Student: Which surface of the target does this minibinder cover? The target is a nucleotidyltransferase family protein from Thermoproteaceae.

Target sequence: MRRYYQLDEARELEAFREIASTMPQIVEALEAKLPGDPCIDDVGRLREVFERHGVVYAVVFGSVAKKGCGRDLDLAVKFTRPVGLWDLAGFAADVAEALGLDYGQVDVVDIDTAPPGVLLSILEGVPVYNEERAREDLARRYIELLDVGEAWHAAQQRLARRRGRA

Starting binder: MKKKSMSEREAFRLESFLHIISKRAEKSGDKPKIDPKKVRAVIQKAKKEKKSPKEALKEVYDLAKEDGALTPELEEEFEELLEEL

Structure prediction before any mutation:
């Protein structure tokens, strides 16, 4: 079973990477052996997991999306149908297993139930599965967020005009 | 009912389930967290004793009840899952 990575070990990993930058053949070996940190390039290994769980598209967000690697994998997915927490847990477990991560390193989000603040973070993420479909659907969701905000502002302006017409 | 011992994958899925629930409880800010050390010990013991996932989940549920860590929403989630398993 894979050991859980602790945050205080991040300094040790950074020191290894700095030293390895001067020895290219060791860099290649260390990158293959640097344990515990999910990287965006690893997500290609999830194709079978996505297919098995009925994933329509997937987006990596958070620090892995911004920096290429991070301590935790933030993964947003759209499922073909509504899923419960046990199904979501099964998906998260299979993601962690496929990538050799601890369960605490995988944070999954169902796009259809994500709060608006989380959805905005997902919109800034990197599509990694069915990317064209992801971009289309996320663009639609963004426009819908803007339309709701515009309708709210228009309603407030109408109420203000009614009161100001006196 | 056919008894089936908990596999490594099922134990991992149960840990992932509890991680998701724990993160949601943290966001609510209402209740003390289910103690992850106690949960892990229960799951590992259940695996060693070849208990089913349902039996392992019941033990975690009972532990969380004793510690006062359950909201009504979490109770419903546990009970629905126990029925499913």
């Amino acid at each position: 079973m894979r050991r859980y990575y602790q945050l205080d070990e991040a300094r040790e990993l950074e020191a290894f990477r700095e030293i390895a930058s001067t020895m290219p053949q060791i860099v290649e070996a260390l990158e293959a052996k640097l344990p515990g940190d999910p990287c965006i390039d690893d997500v290609g290994r999830l194709r079978e997991v996505f297919e098995r769980h009925g994933v329509v598209y997937a987006v990596v967000f958070g620090s892995v999306a911004k920096k290429g690697c991070g301590r935790d994998l933030d993964l947003a997915v759209k499922f073909t149908r509504p899923v419960g927490l046990w199904d979501l847990a099964g998906f998260a477990a299979d993601v962690a297993e496929a990538l050799g991560l601890d369960y605490g390193q995988v944070d999954v989000v169902d796009i259809d139930t994500a709060p608006p603040g989380v959805l905005l973070s997902i919109l800034e993420g990197v599509p990694v599965y069915n990317e064209e479909r992801a971009r289309e659907d996320l663009a639609r969701r963004y426009i819908e967020l803007l339309d709701v905000g515009e309708a709210w502002h228009a309603a407030q302006q109408r109420l203000a005009r009614r009161r100001g017409r006196a | 009912m056919k008894k089936k011992s908990m596999s490594e994958r099922e134990a991992f899925r149960l840990e992932s389930f509890l991680h998701i629930i724990s993160k949601r409880a943290e966001k609510s800010g209402d209740k003390p967290k289910i103690d992850p050390k106690k949960v892990r010990a229960v799951i590992q013991k259940a695996k060693k004793e070849k208990k089913s996932p349902k039996e392992a989940l019941k033990e975690v549920y009972d532990l969380a009840k004793e510690d006062g860590a359950l909201t009504p929403e979490l109770e419903e989630e546990f009970e629905e899952l126990l029925e499913e398993l």

Tutor: It covers the target helix running from L85 to E97, along with nearby Y103 and the strand around D107. The binder's first helix supplies most of the contacts. Every structure here, and every gain, loss or tie, is a computational estimate rather than a measurement.

Student: Hypothetically, would K27R with P32A make binding worse or better?

Tutor: Better, by prediction, so this becomes the parent sequence. Binder K27 has no lasting contact, whereas arginine reaches target V118, and binder I20 also picks up target V108. Position 32, in a loop, stays off the target. The arginine's reach is a plausible cause, though the replacements arrive together.

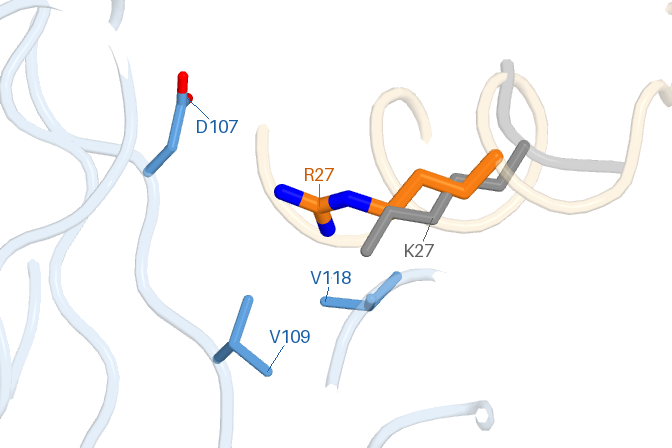
Binder K27R is overlaid near target D107, V109 and V118, with the old side chain gray, the new one orange and target residues blue. In every panel, a dashed line is a polar contact in that particular model; the discussion ignores those that don't recur across predictions.

Student: Do E15F, R24Q and R40A together reduce the binder's hold?

Tutor: Yes, the predicted hold is reduced. Binder position 15 still lies against target Y103, but Q24 only grazes target L85, and A40 gives up the arginine's salt bridge to target D102 and contact with Y103. Those losses may outweigh a new bridge from binder R27 to target D74.

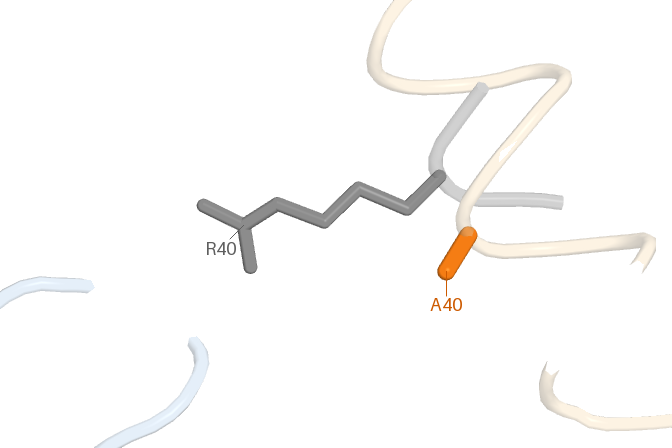
Binder R40A is overlaid, with no target residue close enough to draw.

Student: Is the variant with R9Y and L85F predicted to be the better binder?

Tutor: No, predicted worse. In the first helix, binder R9 pairs with target E97; tyrosine trades that charge pair for contact with target A93 and a hydrogen bond to D94. The binder's own residue 85 meets target W86 either way. The lost pair is a suspect, but neither replacement is isolated.

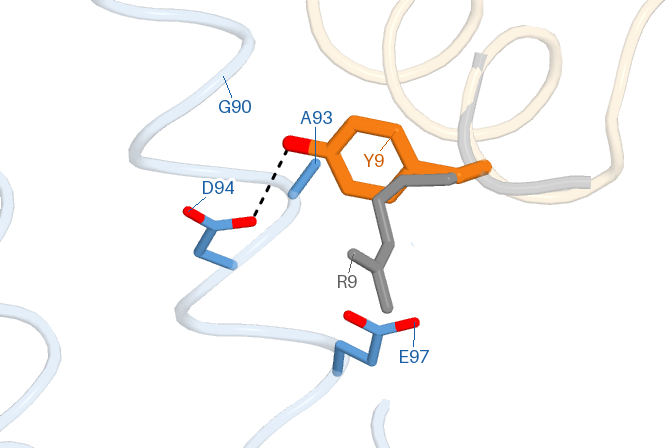
Binder R9Y is shown with target G90, A93, D94 and E97.

Student: Is L81P expected to increase affinity?

Tutor: No, a decrease is expected. Both side chains touch target W86, but proline lacks a backbone NH and probably strains the binder's fourth helix. Binder E80 also ends up near target D87, putting like charges together.

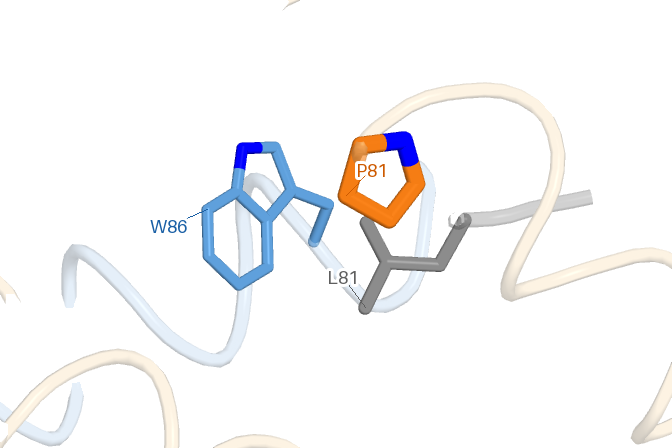
Binder L81P is shown beside target W86.

Student: Would K23L make the binder better?

Tutor: Probably not; it looks worse in the predictions. Binder K23, in the first helix, rests against target D107 and forms a salt bridge with it. Leucine keeps the contact but offers no charge, a likely mismatch for aspartate.

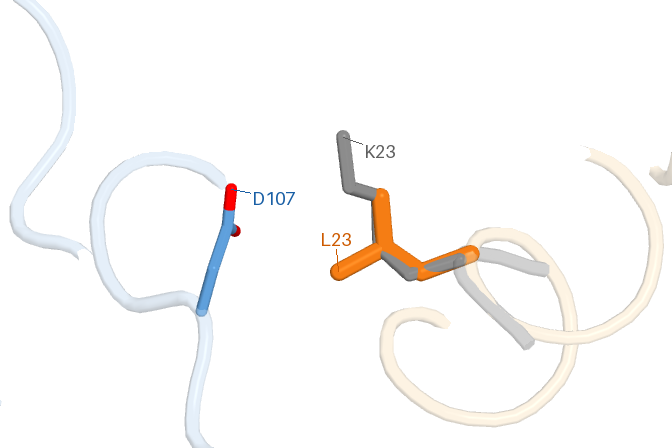
Binder K23L is shown beside target D107.

Student: If the parent sequence acquires I20L and K23R, which way would binding move?

Tutor: Probably nowhere; the prediction stays flat, and neither is kept. Binder L20 retains target L88, A89 and V108 and adds L85 and D107, while R23 bridges both target D74 and D107. Binder R27 reaches D107 too, but H19 loses its hydrogen bond there and R24 leaves target L85. The exchanges seem to cancel.

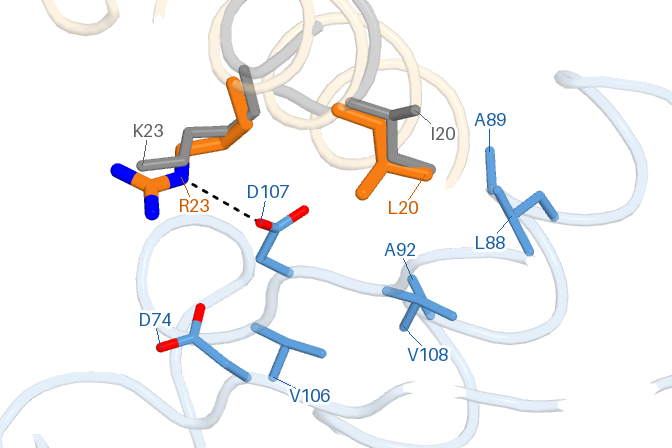
Binder I20L and K23R are shown with target D74, L88, A89, D107 and V108.

Student: Would I20L with E83A be worse or better?

Tutor: Neither, as modelled, so the parent sequence stands. Leucine covers the isoleucine's nonpolar patch plus target L85, and binder position 83 stays clear of the target. Binder R27 pairs with target D107 as H19 and K23 lose their polar links to it. Leucine appears to offer little over isoleucine here.

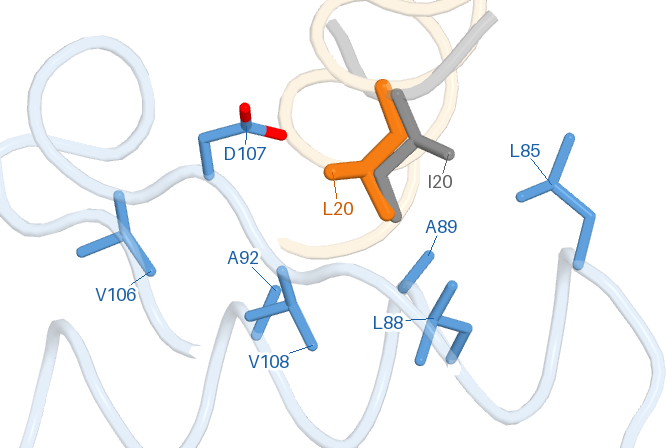
Binder I20L is shown with target L85, L88, A89 and V108.

Student: Does I21L loosen the binder's grip?

Tutor: No, the predicted grip becomes firmer, and L21 joins the parent sequence. Both residues merely brush target L85, so the direct contacts explain little. Binder R27 gains a salt bridge to target D74, perhaps because leucine subtly changes how the first helix sits.

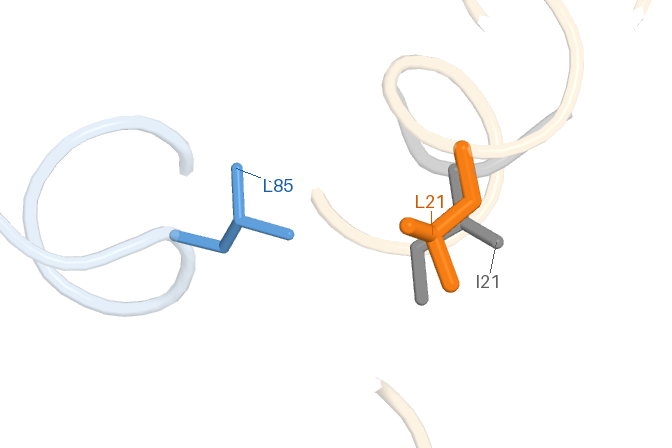
Binder I21L is shown near target L85.

Student: Is a variant combining E15R, I20Q and L85Y predicted to bind better?

Tutor: Yes, predicted better, and all three carry forward. Binder Q20 exchanges the isoleucine's nonpolar contacts for target A92 and hydrogen bonds to the backbone of V106 and V108. A glutamine amide can both donate and accept, which suits a strand's edge. Binder R15 stays against target Y103, and Y85 only skims W86. Elsewhere, binder S16 bonds to the backbone of target A89 and R9 pairs with E97, while R40 leaves D102 and Y103. This variant alone cannot divide the credit.

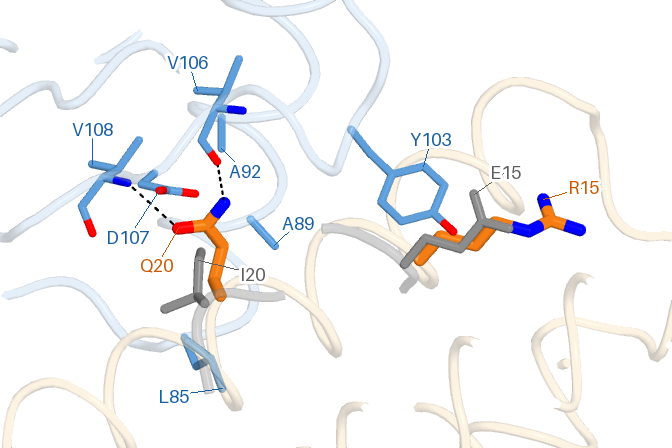
Binder I20Q and E15R are shown with target A92, Y103, V106 and V108.

Student: Is reverting just the binder's last residue, Y85L, expected to increase affinity?

Tutor: No, a large decrease is expected. The tyrosine's light touch on target W86 disappears, which seems too little to explain it. However, binder E77 also loses target G84 and L85, including a backbone hydrogen bond. The tyrosine may help position the binder's fourth helix.

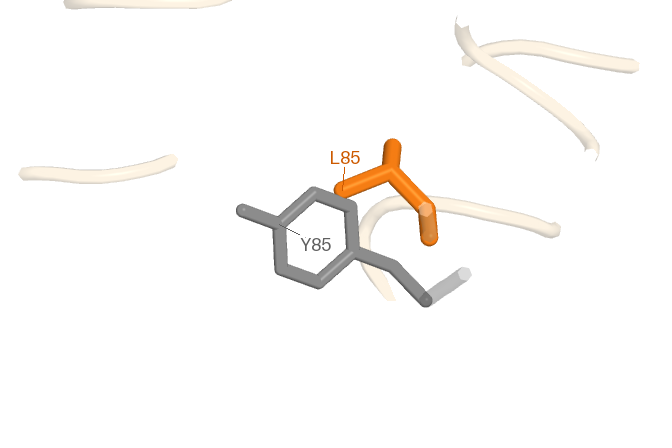
Binder Y85L is overlaid, with no target residue near enough to appear.

Student: Would R15S, F17V and L81Q improve the binder?

Tutor: Probably not; the prediction looks far worse. Binder S15 still meets target Y103, but V17 loses the phenylalanine's contact with target L85. Binder Q81 adds a hydrogen bond to target W86, yet R13 loses its hold on both W86 and D87. Despite some gains elsewhere, a smaller, more polar cover probably suits this hydrophobic patch poorly.

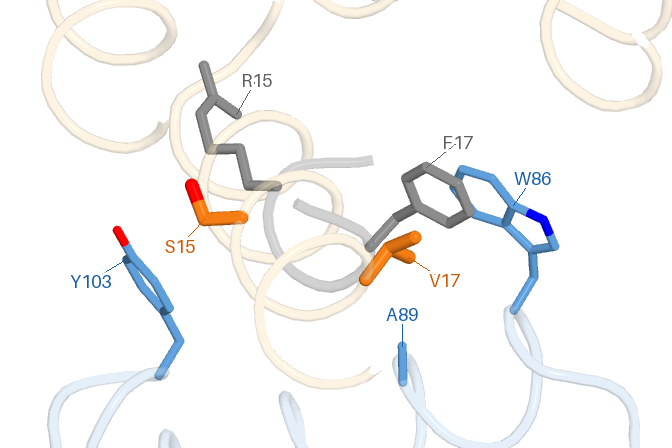
Binder F17V and R15S are overlaid beside target W86, A89 and Y103.

Student: With F12L and Q20L, which direction would binding move?

Tutor: Sharply downward, by prediction. Binder F12 spans target A93, A96, D102 and Y103, while leucine reaches only A93. Binder L20 finds target L88, A89 and D107, but its side chain cannot make the glutamine's hydrogen bonds. Binder R9, R13 and S16 lose polar links too. Either replacement could be responsible.

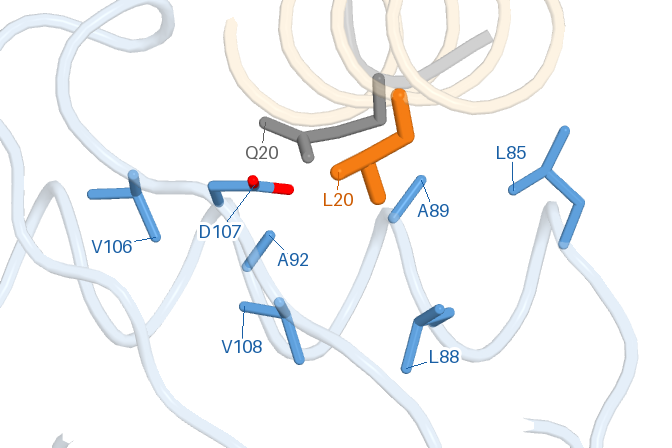
Binder Q20L is overlaid among target L88, A89, V106, D107 and V108.

Student: Would R15M with S28H make binding worse or better?

Tutor: Better, as computed, and both enter the parent sequence. Methionine keeps binder position 15 against target Y103, with a flexible nonpolar chain suited to an aromatic ring. Binder H28 reaches target P115, which serine does not, and K47 gains a salt bridge to target D102, though E77 leaves G84. The wider coverage may help, but the two contributions are inseparable.

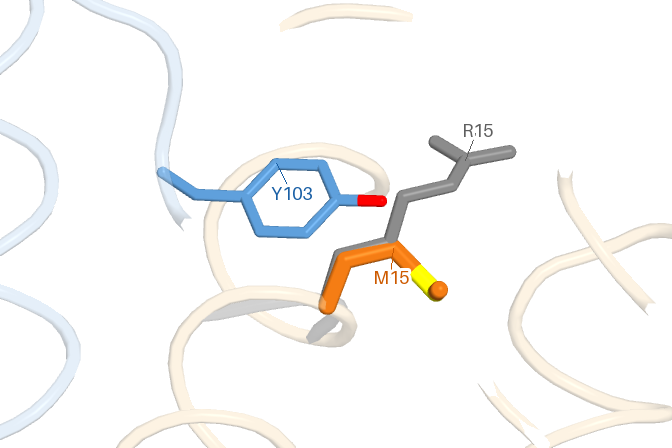
Binder R15M is shown beside target Y103.

Student: Do Q20L, D67E and Y85L weaken the hold?

Tutor: Yes, the predicted hold weakens, and the binder settles in a different position. Binder L20 again swaps hydrogen bonds to the target strand for nonpolar contact. Position 67 stays away from the target, and binder residue 85 touches W86 either way. Binder S16 and F17 lose links to target A89, and K23 its bridge to D107. Since Y85L is costly alone, the blame cannot be pinned on Q20L.

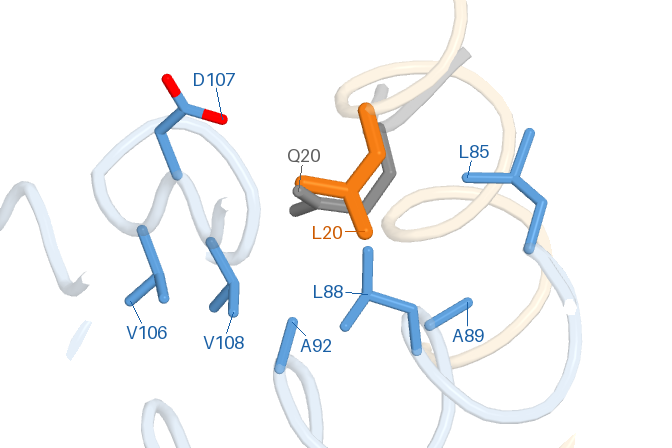
Binder Q20L is shown with target L85, L88, A89, V106 and V108.

Student: Is the variant with F12I and S16V predicted to be the better binder?

Tutor: No, predicted much worse. Binder I12 scarcely reaches target A93, abandoning the ring's broad footprint. Binder V16 contacts target A89, A93 and Y103 but lacks the hydroxyl that bonds to A89's backbone, and K23 loses its bridge to target D107. Both variants that remove F12 fare badly, which suggests the ring matters, though each carries a second replacement.

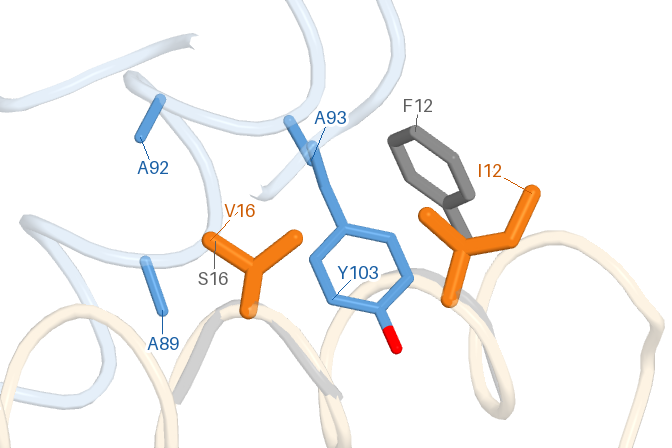
Binder S16V and F12I are overlaid near target A89, A92, A93 and Y103.

Student: Which design is best overall?

Tutor: The one carrying E15M, I20Q, I21L, K27R, S28H, P32A and L85Y relative to the start. It is predicted to bind far better than the starting binder, with a confidently modelled interface.

Final binder: MKKKSMSEREAFRLMSFLHQLSKRAERHGDKAKIDPKKVRAVIQKAKKEKKSPKEALKEVYDLAKEDGALTPELEEEFEELLEEY

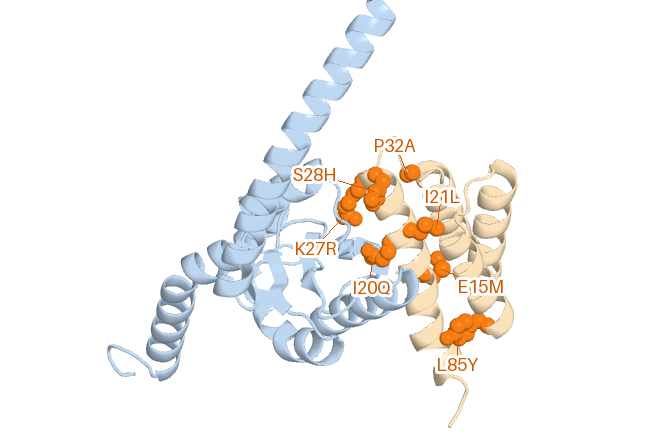
The final complex shows the target in pale blue and the binder in pale orange, with side chains that differ from the start as orange spheres.

Student: What does this target want from a binder?

Tutor: The predictions favor a helix that combines nonpolar cover with well-placed polar groups. Binder F12 spreads a ring between target A93 and Y103, with M15 also against Y103, while L14, F17, L21 and L81 cover the patch formed by target L85 and W86. Binder S16 and Q20 hydrogen-bond to the target's backbone, and H19 to D107. Positive side chains at binder positions 9, 13, 23, 27 and 47 meet target E97, D87, D107, D74 and D102, respectively, and H28 extends the interface to P115.

The clearest evidence, from single replacements, favors leucine over isoleucine at binder position 21 and tyrosine over leucine at 85, and argues against leucine at 23 or proline at 81. Less certainly, the predictions discourage shrinking F12 or F17, or trading the hydrogen bonds of S16 and Q20 for nonpolar contact.